# Mutating a minibinder against a DsrE/DsrF family protein

The target is an intracellular sulfur oxidation DsrE/DsrF family protein from Pseudomonadota.

Target sequence: MTRRALIAAFGLAALALATPLARAQLAPLQDKPFAEHKVVLQLSDNDPKKQGLVLSVASNLMKHYDPDKVAVEIVAFGPGIDLLRPDNANRKLVESLVAQGARVDICLNTVDTIERDTGKRPDYIAAATPVQVGVAQILLLTENGYTLVRP

Starting binder: STPRERQLRKMTERVQAGAALLQRIAQAVERKRAQGNLPGAEADARHLEKAFKRLQEAVRDLRDYANQ

Backbone model:
Amino acid sequence: MTRRALIAAFGLAALALATPLARAQLAPLQDKPFAEHKVVLQLSDNDPKKQGLVLSVASNLMKHYDPDKVAVEIVAFGPGIDLLRPDNANRKLVESLVAQGARVDICLNTVDTIERDTGKRPDYIAAATPVQVGVAQILLLTENGYTLVRP
Amino acid sequence: STPRERQLRKMTERVQAGAALLQRIAQAVERKRAQGNLPGAEADARHLEKAFKRLQEAVRDLRDYANQ
Repeated sequence: MTRRALIAAFGLAALALATPLARAQLAPLQDKPFAEHKVVLQLSDNDPKKQGLVLSVASNLMKHYDPDKVAVEIVAFGPGIDLLRPDNANRKLVESLVAQGARVDICLNTVDTIERDTGKRPDYIAAATPVQVGVAQILLLTENGYTLVRP
Repeated sequence: STPRERQLRKMTERVQAGAALLQRIAQAVERKRAQGNLPGAEADARHLEKAFKRLQEAVRDLRDYANQ
């Protein structure tokens, strides 16, 4: 088998692997085997009072139940992705909640739509977990024992 | 299945998932020590201790339920 044949075989395998990666765009369930409560918080608007409220609810849940006994996931889509822009006033609190074991998701379909409509892809903080379809992430979570709360 | 059978399965799965978590944390401690990241290894070791306590609680709960 020549080096050219090995390179061609590797190239075809790389193309096949790239195709499946486009389908794996939801976040897997959090690795919290001792969670006794699982909560998904929807955020779909950019109201600063709503931003503060969703973060307060997440913080209160983690304090009340201990971080290893509760799974808290915020899913931001539509205008809700404003929470996750780098210059949002709540940035440090979001980063702190993620460091404590919460997850905060950003809907990439919303990011893609803004990029398409404005010509510029919005930036977002590294603490955010990208998910391609925010509502599909919510469905995955509720189908796996999460309670949906809409602050 | 019966409600009792479903509860035993749920509790058993929780014990299995907890044990898997402990294994992953222990591997992380070993990896960080090998890399010279001692603060990271110490943080993971404290996490491992807490996870072990939770696993002990889960095993006790399963044993107690199974003995009813």

Every structure and binding outcome described here is computed, not measured.

## A to F at position 17

Q: The reference, meaning the best design so far, is initially the starting binder. Its A17, in helix 1, grazes target P33. Is binding predicted to be tighter or looser after A to F at position 17?

A: Looser, so the mutation is dropped. The candidate has no reliable placement on the target, perhaps because the ring needs more room than alanine.

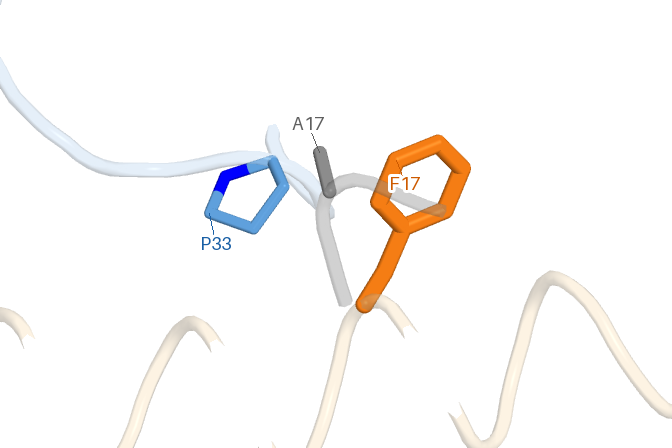
A to F at position 17 near target P33, with the old side chain gray, the new one orange and the target blue. Throughout, dashed lines are the polar contacts of just the one model drawn; only those that persist from model to model count as bonds in the text.

## R to F at position 14

Q: Binder R14, in helix 1, brushes target P33 and E36. Is the predicted effect of phenylalanine here on affinity positive, negative, or null?

A: Negative, and the reference stands. No clear binding mode emerges. A rigid ring may suit this spot less than a flexible, positive chain.

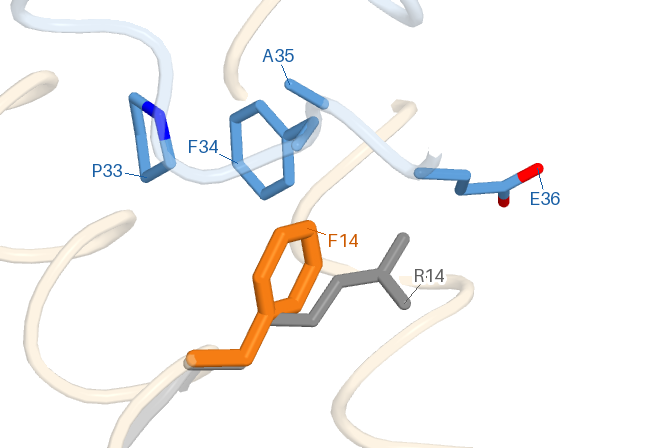
R to F at position 14, overlaid on the reference pose near target P33 and E36.

## L to Y at position 21, R to K at 54, R to Y at 63

Q: Binder L21 rests on target P33. In helix 2, binder R63 has no stable contact, while R54 lies against target F34, D68 and the like-charged K69, forming salt bridges with D66 and D68. Would you expect these mutations to help the binder engage?

A: No, they are predicted to hinder engagement, and none is kept. The pose is uncertain, and this candidate cannot separate their effects.

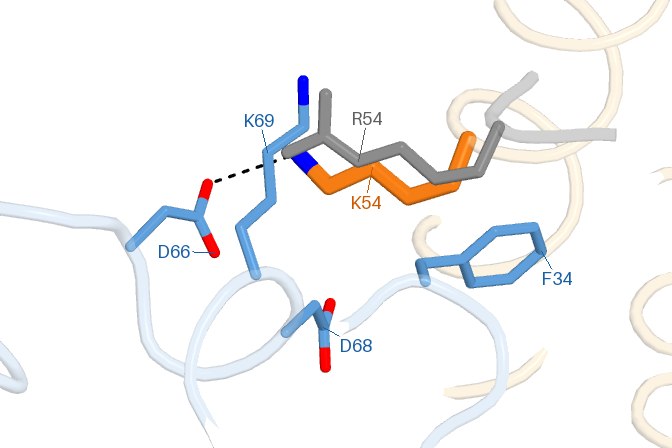
R to K at position 54, with target F34, D66, D68 and K69.

## R to M at position 24

Q: Binder R24, in helix 1, forms a salt bridge with target D31. Does methionine here reduce affinity?

A: Yes, predicted affinity decreases, so R24 stays. The binder finds no dependable pose, plausibly because neutral methionine cannot pair with the aspartate's charge.

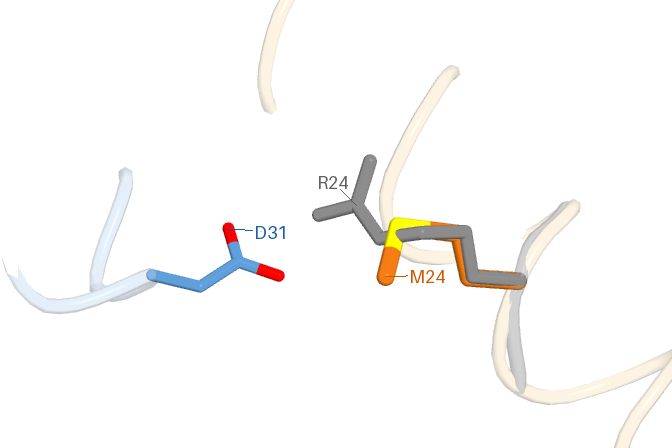
R to M at position 24, overlaid on the reference pose near target D31.

## G to W at position 18, R to I at 54, L to F at 55

Q: Binder G18 skims target P33 and F34, binder L55 skims F34, and binder R54 pairs with target D66 and D68. Do these three hydrophobic replacements hurt binding?

A: Yes, they hurt predicted binding and are discarded. The complex is poorly defined. Tryptophan in place of glycine could crowd the target loop, though no mutation is isolated.

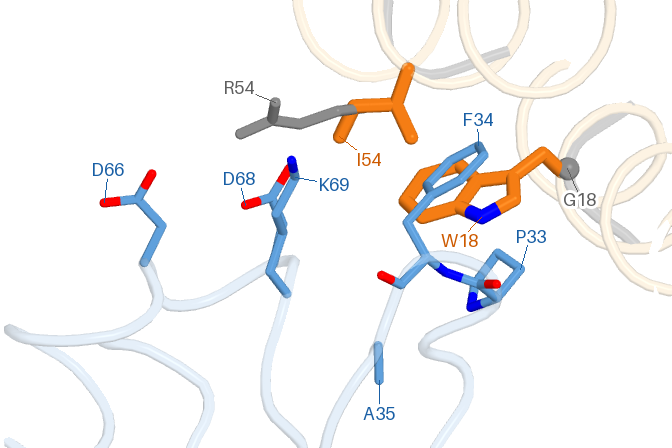
G to W at position 18 and R to I at 54, overlaid on the reference pose near target P33, F34 and D68.

## R to K at position 54

Q: Binder R54 lies against target F34 and bridges to D66 and D68. Does a candidate with only this mutation bind less well than the reference?

A: Yes, it is predicted to bind less well and is set aside. No trustworthy pose results. Positive charge alone apparently cannot replace arginine's reach and broad, flat tip.

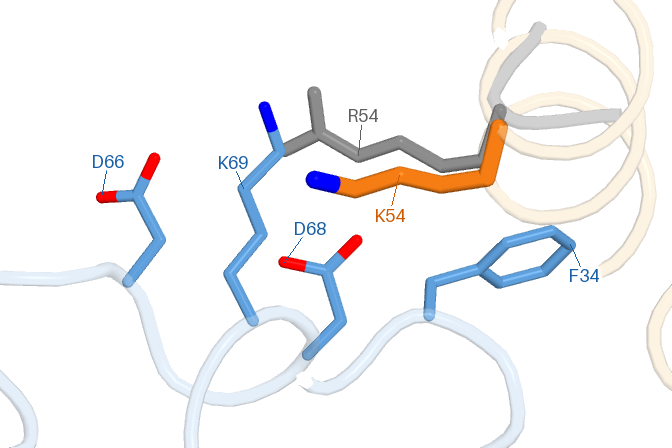
R to K at position 54, overlaid on the reference pose near target F34, D66 and D68.

## R to V at position 24

Q: Binder R24 pairs with target D31. Tighter or looser binding with valine in its place?

A: Looser, by prediction, so R24 remains. Placement is unreliable. As with methionine, losing the charge is a likely cause, and valine also tends to destabilize helices.

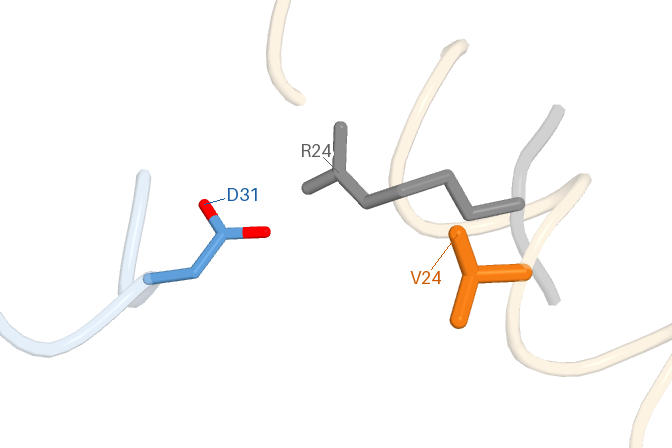
R to V at position 24, with target D31.

## R to Y at position 14, R to N at 24

Q: Binder R14 lightly contacts target P33 and E36, and binder R24 bridges to target D31. Is the effect of these mutations on affinity positive, negative, or null?

A: Negative in the prediction, and neither is retained. The pose is unresolved. Either could contribute, since an aromatic at 14 and neutral residues at 24 also fare worse alone.

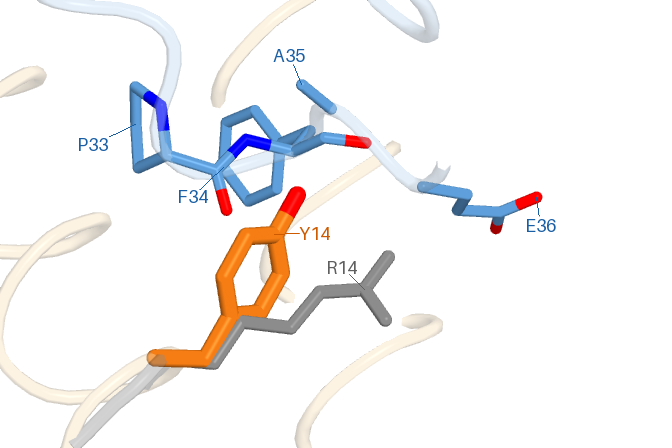
R to Y at position 14, overlaid on the reference pose near target P33 and E36.

## L to F at position 21, R to E at 54

Q: Binder L21 sits against target P33, and binder R54 pairs with target D66 and D68. Would you expect these mutations to help engagement?

A: No, they are expected to hinder it, and the reference holds. No convincing complex forms. Glutamate may repel the aspartates, but the larger ring at 21 could matter too.

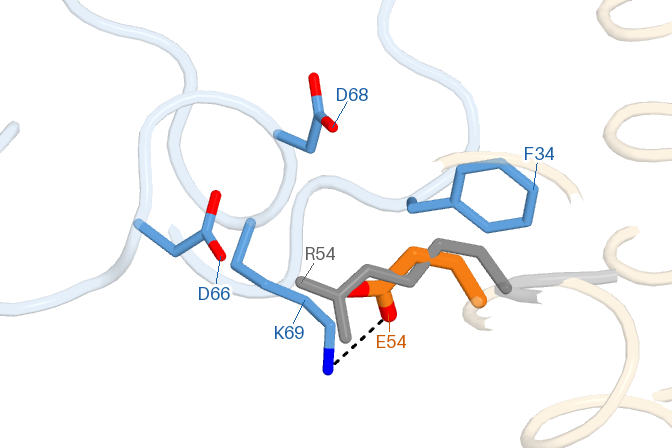
R to E at position 54, with target F34, D66, D68 and K69.

## G to N at position 18, K to N at 50

Q: Binder G18 just reaches target P33 and F34, while binder K50, in helix 2, leans on target D68 and forms a salt bridge with it. Do the two asparagines reduce affinity?

A: Yes, computed affinity falls, and both are dropped. The binder's position is uncertain. Removing the charge facing D68 or adding bulk at 18 could be responsible.

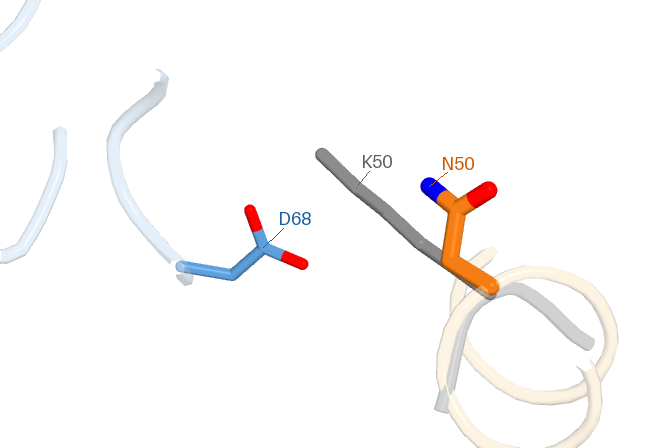
K to N at position 50, overlaid on the reference pose near target D68.

## L to R at position 21, E to Q at 57

Q: Binder L21 rests on target P33, and binder E57 grazes target K69. Do these mutations hurt binding?

A: Yes, modelled binding suffers, leaving the reference in place. There is no settled pose. Arginine may be a poorer partner for proline's nonpolar ring, although the mutation at 57 could share the blame.

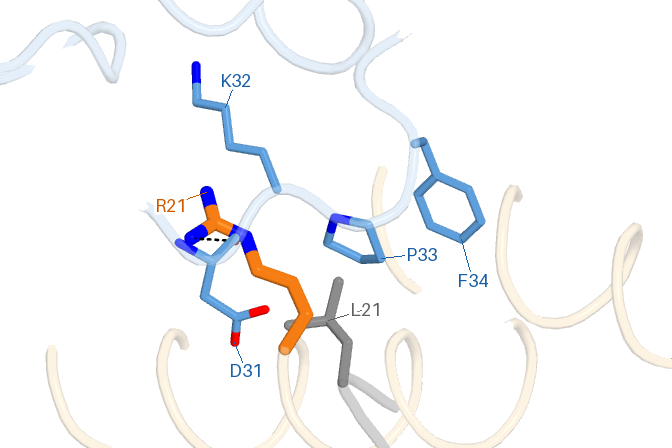
L to R at position 21, with target D31, K32, P33 and F34.

## R to W at position 54, E to Q at 57

Q: Binder R54 contacts target F34, D66, D68 and K69, and binder E57 brushes that same lysine. Does this candidate bind less well than the reference?

A: Yes, less well in the prediction, so it is not adopted. Without a reliable pose, contacts cannot say why, though tryptophan may be too bulky here.

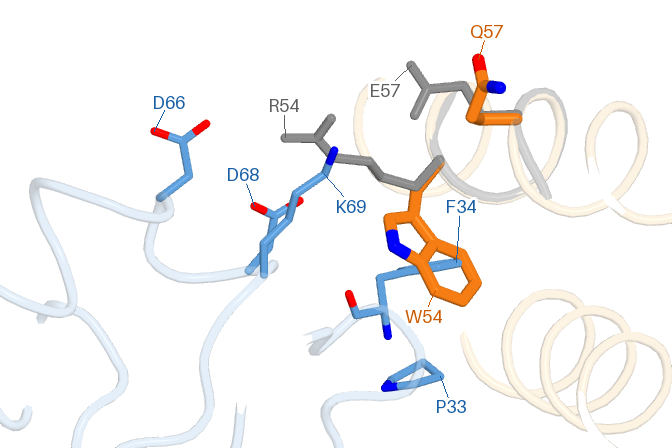
R to W at position 54 and E to Q at 57, overlaid on the reference pose near target F34, D68 and K69.

## R to K at position 24, R to D at 54

Q: Binder R24 pairs with target D31, and binder R54 with target D66 and D68. Tighter or looser binding after both mutations?

A: Looser, as modelled, and the starting binder remains the reference. The pose is doubtful. Aspartate at 54 may repel the target's acids, while lysine at 24 is not tested alone.

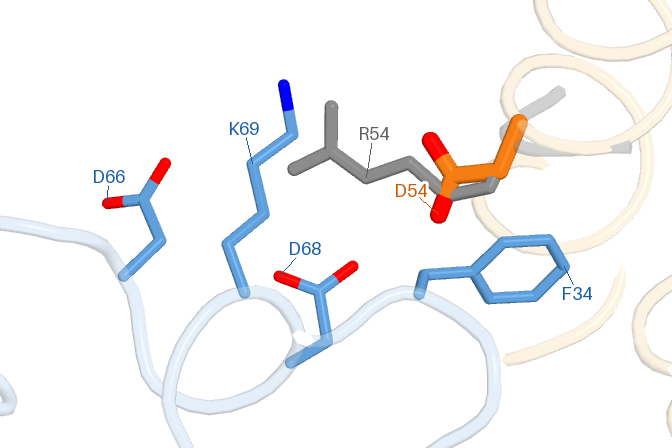
R to D at position 54, overlaid on the reference pose near target D66 and D68.

## R to K at position 14, R to L at 54

Q: Binder R14 skims target P33 and E36. Binder R54 lies against target F34 and bridges to D66 and D68, close to the positive K69. Is the effect of these mutations on affinity positive, negative, or null?

A: Strongly positive in the prediction, and this candidate becomes the reference. Binder K14 and L54 both nestle against target F34. L54 also meets target D68, which gains a hydrogen bond from binder H47.

Nonpolar contact around F34 and relief of repulsion from K69 may outweigh arginine's lost salt bridges. Neither mutation is tested alone, so the credit belongs to the pair.

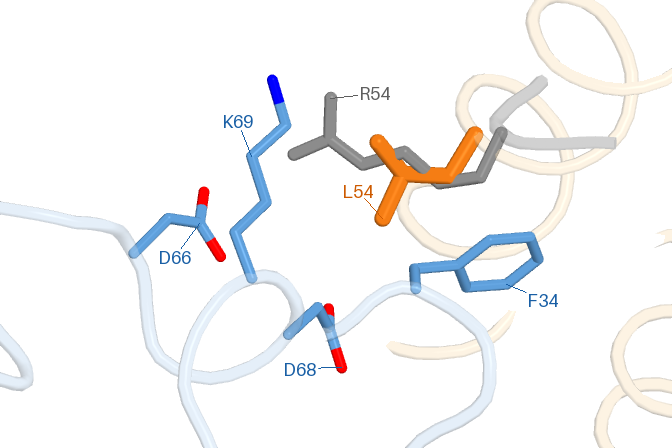
R to L at position 54, with target F34, D66, D68 and K69.

## A to I at position 51

Q: Binder A51, in helix 2, only just reaches target F34. Would you expect isoleucine here to help the binder engage?

A: Yes, it is predicted to help, and it joins K14 and L54 in the reference. I51 presses against target F34 and D68, and binder K50 now also rests on D68. Binder L21 loses its packing against F34, as L54 does against D68. The larger hydrophobic side chain probably fills space that alanine leaves empty.

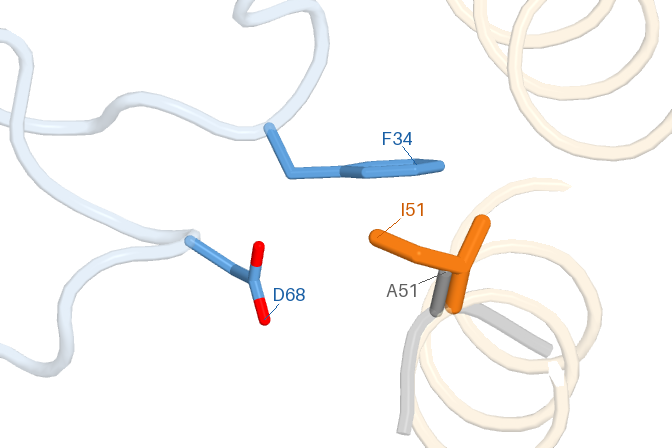
A to I at position 51, with target F34 and D68.

## K to F at position 14, I to W at 51

Q: Binder K14 lies against target F34, and binder I51 against target F34 and D68. Do two aromatic replacements reduce affinity?

A: Yes, predicted affinity drops sharply, so K14 and I51 stay. No credible pose remains. Tryptophan may overfill the space beside F34, but phenylalanine at 14 is also unfavorable by itself in the starting binder.

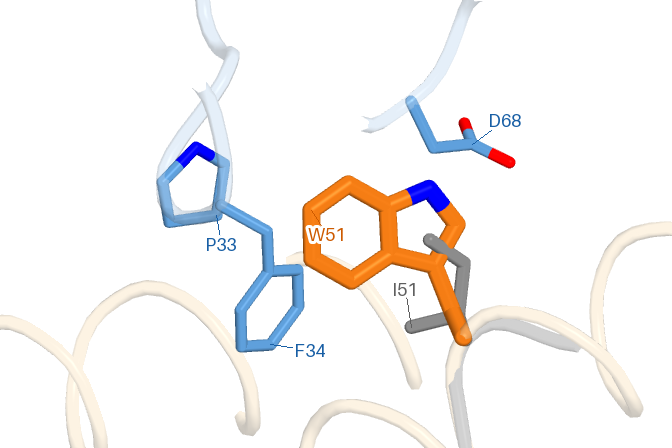
I to W at position 51, overlaid on the reference pose near target P33, F34 and D68.

## G to M at position 18, I to N at 51

Q: Binder G18 brushes target P33 and F34, while binder I51 sits against target F34 and D68. Do these mutations hurt binding?

A: Yes, they hurt predicted binding badly, and neither is kept. M18 makes no lasting contact, and N51 only grazes F34. The binder shifts, bringing its N37 against target A126 and A127 and its P39 against target E95. Binder A17 leaves target P33, binder H47 loses its hydrogen bond to target D68, and binder K50 loses its salt bridge to target D66.

A polar residue at 51 may weaken the hydrophobic contact, or bulk at 18 may push the binder aside.

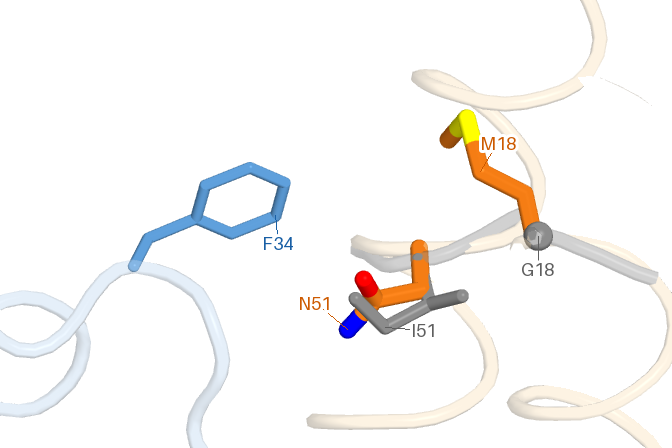
I to N at position 51 and G to M at 18 near target F34, with the old binder overlaid on the new pose.

## K to R at position 50, K to A at 53, L to Y at 55

Q: Binder K50 bridges to target D66 and D68 and leans on D68. Binder K53 has no stable contact, and binder L55 rests on target F34. Does this candidate bind less well than the reference?

A: No, it is predicted to bind better, and all three mutations are carried forward. R50 keeps only the D68 salt bridge, A53 makes no consistent contact, and Y55 merely brushes F34. These contacts do not explain the gain, and no single mutation can be credited.

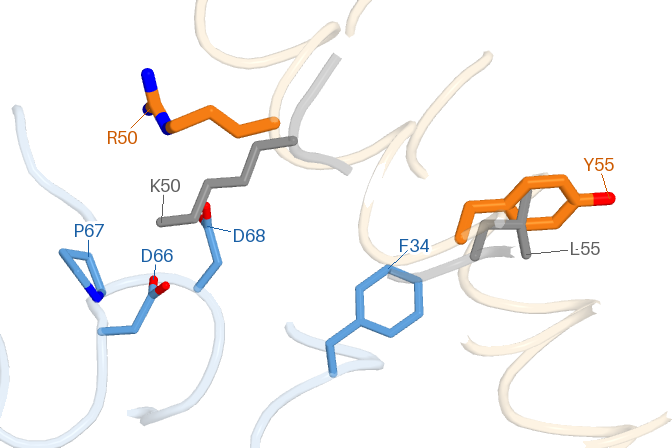
K to R at position 50 and L to Y at 55, with target F34, D66 and D68.

## What this target wants from a binder

The best design overall is predicted to bind far better than the start, differing from it by K14, R50, I51, A53, L54 and Y55.

Its sequence: STPRERQLRKMTEKVQAGAALLQRIAQAVERKRAQGNLPGAEADARHLERIFALYQEAVRDLRDYANQ

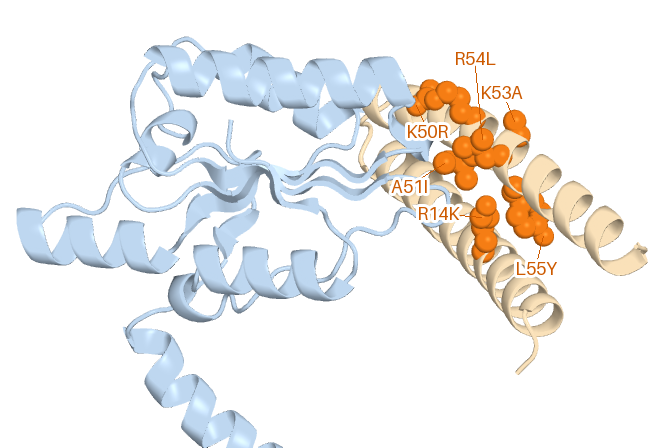
The whole final complex, with the target pale blue, the binder pale orange and side chains that differ from the start as orange spheres.

The predictions favor aliphatic contact with the target's loop residues P33 and F34. Binder A17 and L21 cover P33, while K14, I51 and L54 gather around F34. Isoleucine at 51 is the only gain traced to one mutation, and K14 and L54 are supported as a pair.

Around this patch, the predictions favor polar partners for the target's aspartates: binder R24 for D31 in the loop, and binder R50 and the hydrogen-bonding H47 for D68 in a helix.

They disfavor phenylalanine at binder positions 14 and 17, neutral residues at 24, and lysine at 54. Larger residues at 18, replacements for L21, acids or tryptophan at 54, and tryptophan or asparagine at 51 also look worth avoiding, though that evidence comes only from combined mutations.